Engineer: The target is ADP-ribosyl-(dinitrogen reductase) hydrolase from Gammaproteobacteria, an enzyme that reactivates nitrogenase's reductase by removing ADP-ribose; the chain may be a single domain of it.
Target sequence: MLEITDKIREKLKNKHNVSENMVREAFANRQGCFLKDQREKHGTIPPTHWFVSETDNGIKLKVCFIHLDGVFYIKTAYRANLSEQRIYEKYGS
The binder is a nanobody, numbered sequentially along the chain rather than by an antibody scheme.
Starting binder: QVQLVESGGGLVQAGGSLRLSCAASGFTGSIIFTAWYRQAPGKEREWVAAIVSRDGSTRYADSVKGRFTISRDNAKNTVYLQMNSLKPEDTAVYYCNVFADTSRLASRDYWGQGTQVTVSA
Where does it sit, and how solid is the evidence?

Analyst: Everything discussed here, structures and outcomes alike, is computed; none of it is measured. The modelled site is mostly strand. Phe34, Phe65 and Phe72 give it an aromatic character, with His49, His67, Leu35, Val71 and Met1 around them. Charge comes from Lys36, from Arg30 in one loop and from Asp69 in another, where Gly70 also sits. Gly32, Cys33 and Gln38 complete it.

In the starting model, CDR3 does most of the work. The binder's Phe99 lies among the target's Phe34, His49, His67 and Phe72, while Asp101 and Asp109 form salt bridges with Lys36 and Arg30. The backbones of Leu105 and Ser107 hydrogen-bond to those of Lys36 and Phe34. CDR1 and CDR2 cover the side near Asp69, Gly70 and Phe72.

Engineer: Start with D55S + D109F, one replacement in CDR2 and one in CDR3. Stronger binder, weaker binder, or no change?

Analyst: Weaker binder, by a large predicted margin, so the parent stays. In the parent, Asp55 has no steady contact with the target, while Asp109 pairs with the target's Arg30 and touches Phe34. The model can't place the candidate reliably, so there are no new contacts to read. They can't explain the loss or say which replacement causes it.

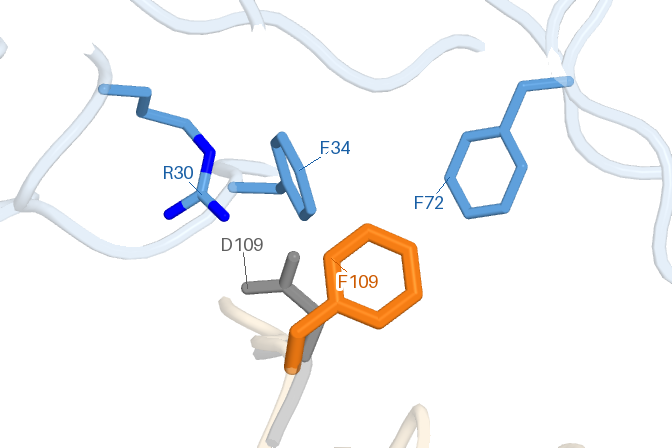
Close-up of D109F near the target's Arg30, Phe34 and Phe72, with the old side chain gray, the new one orange and the target's residues blue. In every panel, a dashed line is a polar contact in that particular model; the text counts only contacts that most of the models share.

Engineer: Assume F33R + F99Y were introduced, in CDR1 and CDR3. Is binding predicted to drop?

Analyst: Yes, predicted to drop, and far. The parent is unchanged. Its Phe33 lies against the target's Gly70 and Phe72, and its Phe99 sits among Phe34, His49, His67 and Phe72. No dependable placement comes back for Arg33 or Tyr99. Both replacements bring polar groups to a largely aromatic surface, which is a plausible cost, though the pair can't be separated.

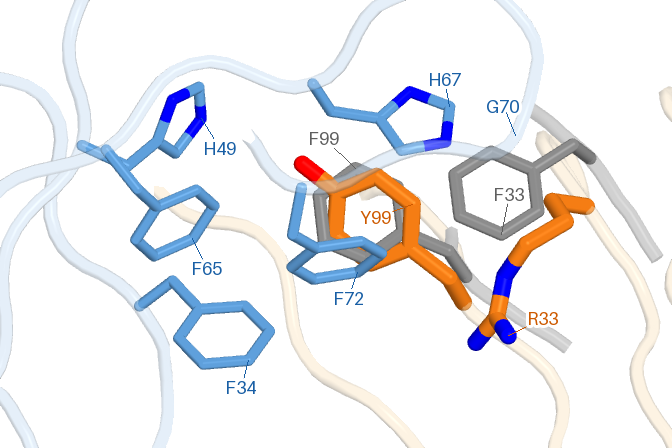
Close-up of F33R and F99Y with the target's Phe34, His49, Phe65, His67, Gly70 and Phe72.

Engineer: Next is R59L + F99M, in CDR2 and CDR3. Does it improve complementarity with the target?

Analyst: No, predicted binding worsens, and the parent stands. Arg59 rests on the target's Asp69 and Val71; Leu59 only grazes them. Met99 keeps Phe34, His67 and Phe72 but loses His49. Methionine has no aromatic ring, so it may suit this ring-rich patch less well than phenylalanine. With both positions changed, the blame can't be divided.

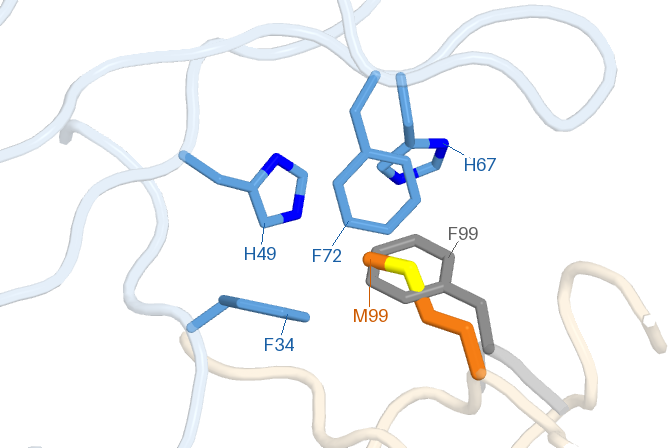
Close-up of F99M with the target's Phe34, His49, His67 and Phe72.

Engineer: Would F99L + L105P, both in CDR3, make the binder better?

Analyst: Probably not; it looks worse, so the parent remains. Leu99 also keeps Phe34, His67 and Phe72 while losing His49. Pro105 holds the backbone hydrogen bond with Lys36 but swaps its contact with Gln38 for one with Lys36. Nearby, Arg104 gives up its backbone bond to Lys36 and its side chain finds the backbone of Tyr91. Ala106 gains Leu35, and Ser107 loses its hydrogen bond to His49. Leucine's smaller side chain may account for part of the loss.

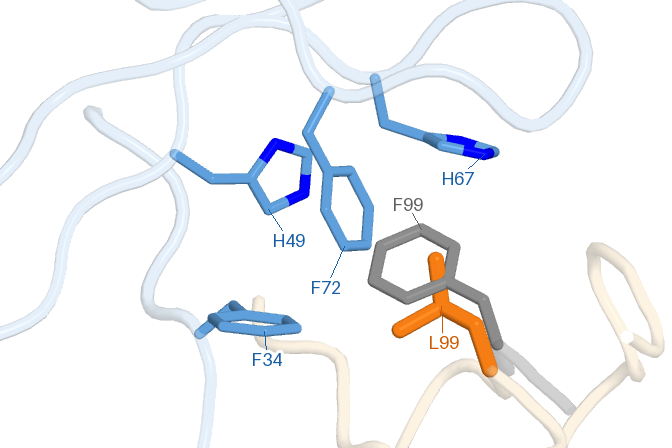
Close-up of F99L with the target's Phe34, His49, His67 and Phe72.

Engineer: Sort S57P + D109E, in CDR2 and CDR3, into a bin: stronger, weaker, or no change?

Analyst: Weaker, with a large predicted loss. The parent carries on. Its Ser57 makes only light contact with the target's Asp69, while Asp109 pairs with Arg30 and touches Phe34. Glu109 keeps the negative charge, yet the candidate has no trustworthy placement. The contacts leave the result unexplained, and Pro57 can't be ruled out as the cause.

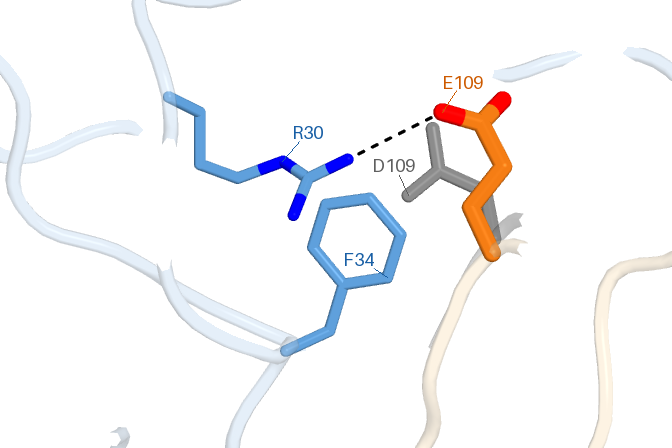
Close-up of D109E with the target's Arg30 and Phe34.

Engineer: Assume R108P + D109F, neighbours in CDR3. Does predicted binding drop?

Analyst: Yes, it drops a long way, and the parent is kept. There, Arg108 lies against the target's Cys33, next to Asp109 with its Arg30 salt bridge and Phe34 contact. Neither new residue is placed with any confidence. Proline is rigid and may disturb a loop that depends on backbone pairing, but Phe109 changes at the same time.

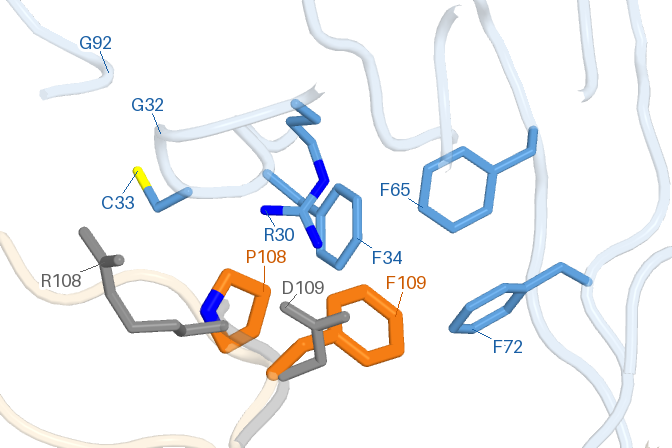
Close-up of R108P and D109F, with the variant laid onto the earlier design's pose, near the target's Arg30, Gly32, Cys33, Phe34, Phe65, Phe72 and Gly92.

Engineer: Does S57P + L105V, in CDR2 and CDR3, improve complementarity?

Analyst: No, binding is predicted to worsen, and the parent holds. Pro57 makes the same faint contact with the target's Asp69 as Ser57. Val105 keeps the backbone hydrogen bond with Lys36 but no longer reaches Gln38, probably because valine is shorter than leucine. The binder's Phe33 picks up His67, which doesn't rescue the prediction.

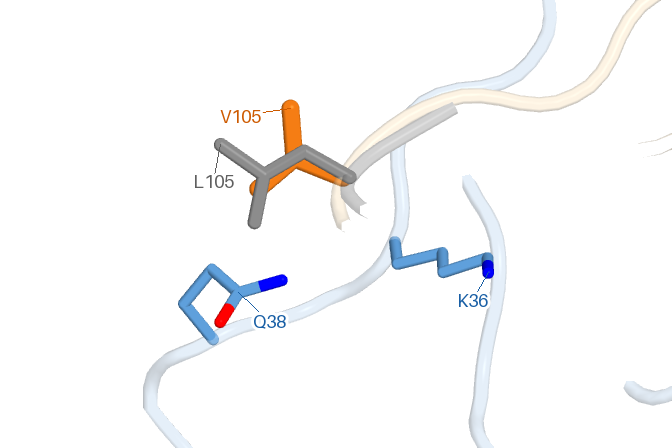
Close-up of L105V with the target's Lys36 and Gln38.

Engineer: Would A50H + R108F, in CDR2 and CDR3, make the binder better?

Analyst: Probably not; it looks unchanged, and the parent is retained. Ala50 merely brushes the target's Gly70. The His50 side chain hydrogen-bonds to the backbone of Asp69 and covers Gly70. Phe108 keeps Arg108's contact with Cys33 and adds Gly32. Against that, Arg59 loses its contact with Asp69, so gains and losses may roughly cancel.

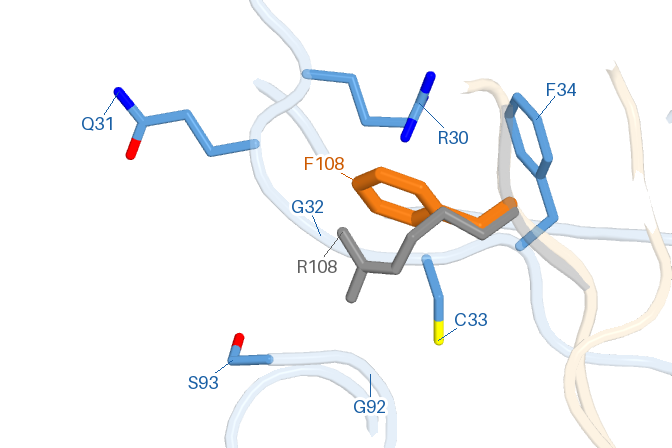
Close-up of R108F with the target's Arg30, Gln31, Gly32, Cys33, Phe34, Gly92 and Ser93.

Engineer: Which bin for I32E + D109G, in CDR1 and CDR3: stronger, weaker, or no change?

Analyst: Weaker, and heavily so in the prediction. The parent is untouched. Its Ile32 has slight contact with the target's His67, while Asp109 holds Arg30 and touches Phe34. The candidate can't be placed reliably. Glycine has no side chain with which to replace those Asp109 contacts, a likely handicap, but Glu32 may contribute too.

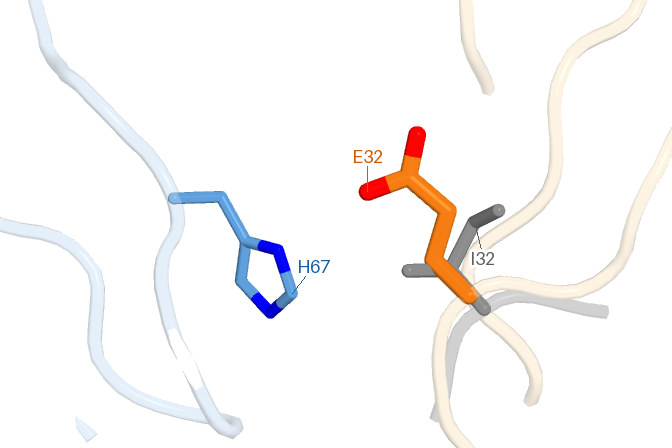
Close-up of I32E with the target's His67.

Engineer: Assume F33K + R59G, in CDR1 and CDR2. Is binding predicted to drop?

Analyst: Yes, by a large amount, and the parent stays in place. Phe33 covers the target's Gly70 and Phe72; Arg59 covers Asp69 and Val71. The model gives no dependable position for either replacement. Gly59 has no side chain to reach across to Asp69 and Val71, which probably hurts, though Lys33 is a second suspect.

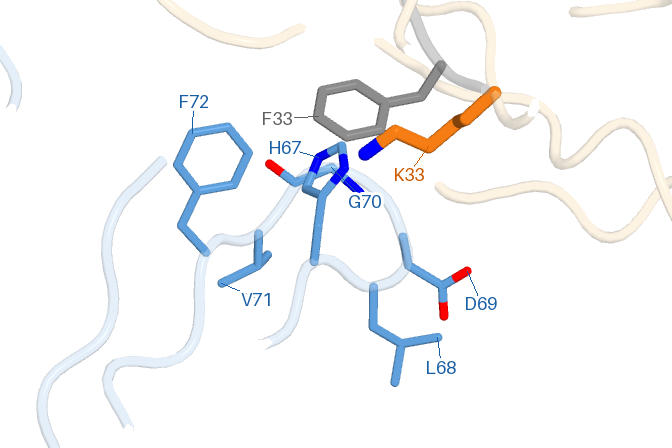
Close-up of F33K with the target's His67, Leu68, Asp69, Gly70, Val71 and Phe72.

Engineer: Does F33A + D109F, in CDR1 and CDR3, improve complementarity?

Analyst: Yes, predicted binding improves, and both replacements carry forward into a new parent. Ala33 gives up Gly70 and Phe72, leaving a light touch on the target's His67. Phe109 trades the Arg30 salt bridge for contact with Phe27, Phe34 and Phe72. There are losses as well: Tyr37's side-chain hydrogen bond to the backbone of Met1, and Arg59's contact with Asp69. Perhaps the small Ala33 leaves room for Phe109 near Phe72. Both earlier candidates with Phe109 still had Phe33, but they also carried other changes.

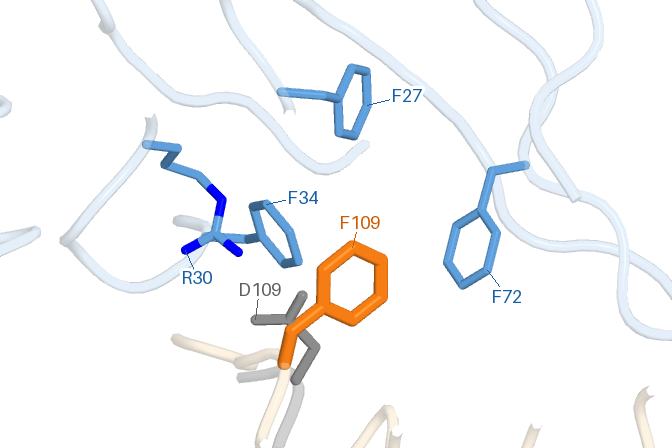
Close-up of D109F with the target's Phe27, Arg30, Phe34 and Phe72.

Engineer: On that parent, would A33L + A106P, in CDR1 and CDR3, make the binder better?

Analyst: Probably not; it looks far worse, so the parent keeps Ala33 and Ala106. Ala33 touches the target's His67 lightly, and Ala106 has similarly light contact with Cys33, Phe34, Leu35 and Lys36. No reliable arrangement emerges for the candidate. Pro106 may stiffen CDR3 where its neighbours pair through their backbones, but the larger Leu33 could also matter.

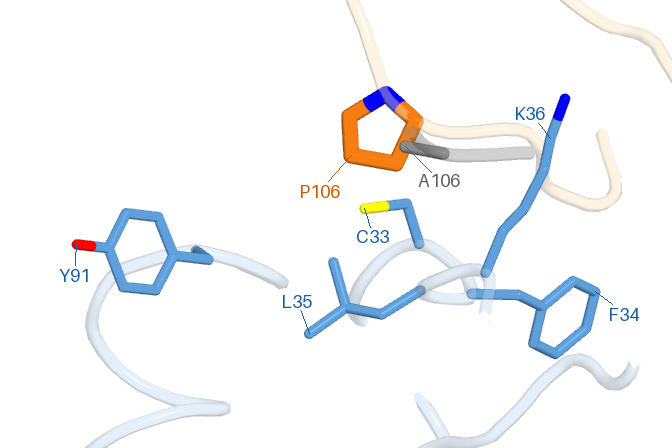
Close-up of A106P, with the variant laid onto the earlier design's pose, near the target's Cys33, Phe34, Leu35, Lys36 and Tyr91.

Engineer: Sort A33W + R108Y, in CDR1 and CDR3: stronger, weaker, or no change?

Analyst: Weaker, again by a wide predicted margin, and the parent is kept. It has Ala33 lightly touching the target's His67 and Arg108 against Cys33. Neither Trp33 nor Tyr108 is confidently placed. Tryptophan is far bulkier than alanine and may crowd the site, though the pairing leaves Tyr108's share unknown.

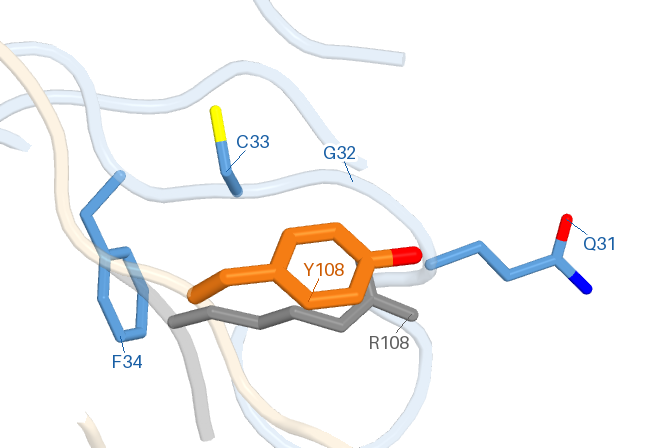
Close-up of R108Y with the target's Gln31, Gly32, Cys33 and Phe34.

Engineer: Assume D101E + L105N, both in CDR3. Does predicted binding drop?

Analyst: Yes, it drops, and the parent remains. Glu101 keeps Asp101's salt bridge with the target's Lys36. Asn105 keeps the backbone hydrogen bond with Lys36 and adds one to Gln38. The listed contacts look at least as good as before, so they don't explain the loss.

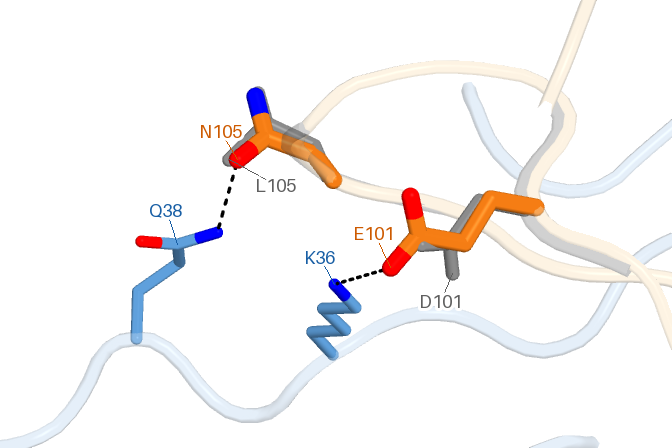
Close-up of D101E and L105N with the target's Lys36 and Gln38.

Engineer: Does D55S + T102V, in CDR2 and CDR3, improve complementarity?

Analyst: Yes, binding is predicted to improve, and both replacements join the parent. Asp55 sits close to the target's Asp69, like charge near like charge; Ser55 touches it lightly without that charge. Ser57 now hydrogen-bonds to Asp69, and Arg59 forms a salt bridge with it. Val102 gains a slight contact with Cys33, where Thr102 had nothing steady. Relief of the charge repulsion is a reasonable explanation, but T102V may share the credit.

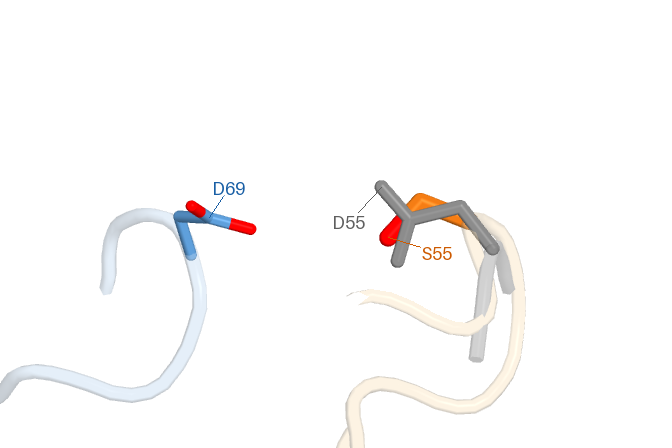
Close-up of D55S with the target's Asp69.

Engineer: Would S30P + S103N, in CDR1 and CDR3, make the binder better?

Analyst: Probably not; it looks unchanged, and neither replacement is carried forward. Position 30 has no steady contact with the target before or after. Ser103 touches Lys36 lightly, while Asn103 hydrogen-bonds to it through its backbone. That extra bond brings no clear predicted gain.

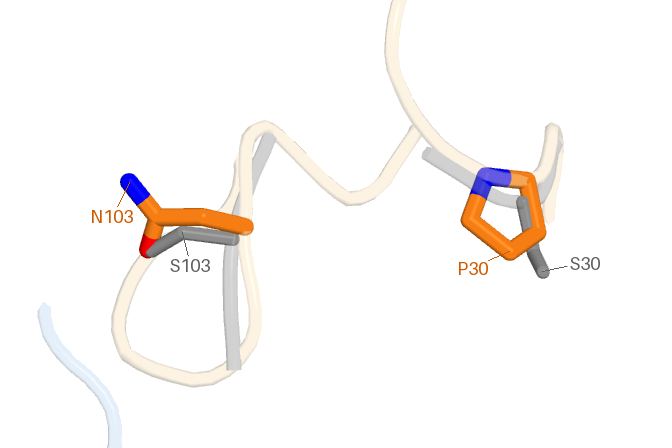
Close-up of S30P and S103N, where no target residue is close enough to be drawn.

Engineer: Which bin for S55G + R59Y, both in CDR2: stronger, weaker, or no change?

Analyst: Weaker, with a large predicted loss, so the parent stands. Arg59 has a salt bridge with the target's Asp69, a side-chain hydrogen bond to that residue's backbone, and contact with Val71. Tyr59 keeps only contact with Asp69. Gly55 loses Ser55's light touch, and Ser57 loses its hydrogen bond to Asp69. Tyrosine lacks arginine's positive charge, a likely part of the cost.

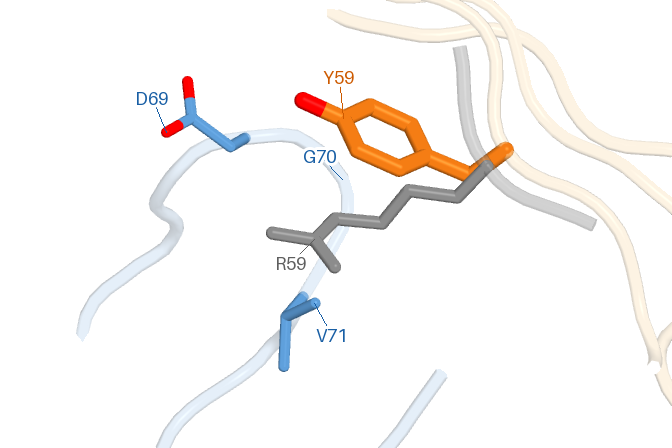
Close-up of R59Y with the target's Asp69, Gly70 and Val71.

Engineer: Assume R59L + F109Y, in CDR2 and CDR3. Is binding predicted to drop?

Analyst: Yes, predicted to drop, and the parent is retained. Tyr109 keeps the contacts with the target's Phe34 and Phe72. Leu59 swaps the links to Asp69 and Val71 for contact with Gly70, and Ser57 loses its bond to Asp69. An uncharged leucine can't replace the salt bridge, which probably matters, though Tyr109's added hydroxyl isn't cleared.

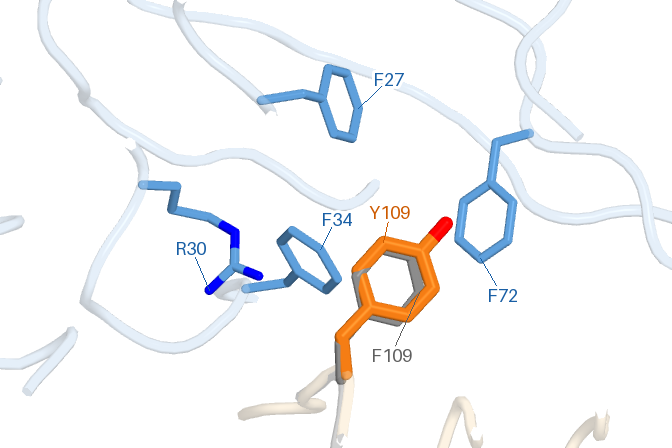
Close-up of F109Y with the target's Phe27, Arg30, Phe34 and Phe72.

Engineer: Does V52A + S55N, both in CDR2, improve complementarity?

Analyst: No, predicted binding worsens, and the parent is unchanged. Ala52 still touches the target's Asp69, as Val52 does, and Asn55 gains a hydrogen bond to it. Meanwhile Ser57 loses its hydrogen bond and Arg59 its salt bridge, both to Asp69. The new bond probably doesn't repay those losses.

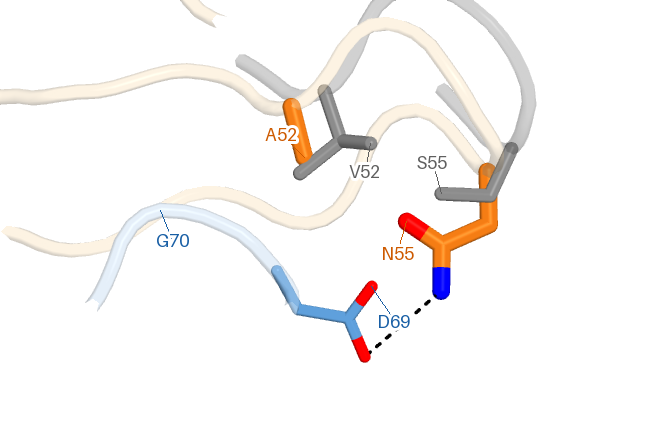
Close-up of V52A and S55N with the target's Asp69 and Gly70.

Engineer: So which design ends up best?

Analyst: The parent carrying F33A + D55S + T102V + D109F. It is predicted to bind far better than the start, with moderate confidence in the modelled interface.
Final binder: QVQLVESGGGLVQAGGSLRLSCAASGFTGSIIATAWYRQAPGKEREWVAAIVSRSGSTRYADSVKGRFTISRDNAKNTVYLQMNSLKPEDTAVYYCNVFADVSRLASRFYWGQGTQVTVSA

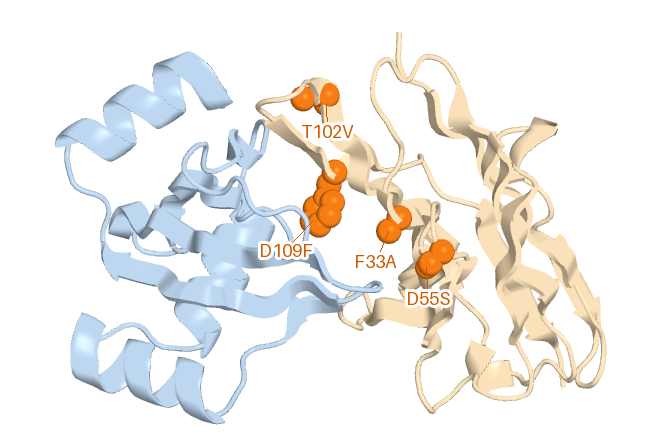
The whole final complex, with the target pale blue, the binder pale orange and the side chains that differ from the start shown as orange spheres.

Engineer: What does this target want from a binder?

Analyst: The predictions favor an aromatic core in CDR3, held by backbone pairing and flanked by charge. Phe99 sits among the target's Phe34, His49, His67 and Phe72; candidates with Tyr, Met or Leu there all lose, though always alongside another change. Phe109 adds to that core, but it helps only in the candidate that also has Ala33. Since Arg, Lys, Leu and Trp at position 33 all appear in losing pairs, a small residue there looks the safer choice beside Phe109.

Asp69 on the target wants positive charge and hydrogen bonding from CDR2. Arg59 is the residue to keep, as Leu, Gly and Tyr all accompany losses. Ser55 and Ser57 suit the same spot, and negative charge near Asp69 is best avoided. At Lys36, an acid at position 101 makes the salt bridge, while the backbones of Leu105 and Ser107 pair with the strand. Leu105 is favored over Pro, Val and Asn, though none of these is tested alone.

Position 108 looks more tolerant: Phe comes out level in its pair, while Pro and Tyr sit in heavily losing ones. Prolines at 57, 105, 106 and 108 all accompany losses, so they are a risk in these loops. An extra hydrogen bond isn't enough by itself either: several candidates gain one and still fail to improve. Testing the paired replacements singly would show which of them matter.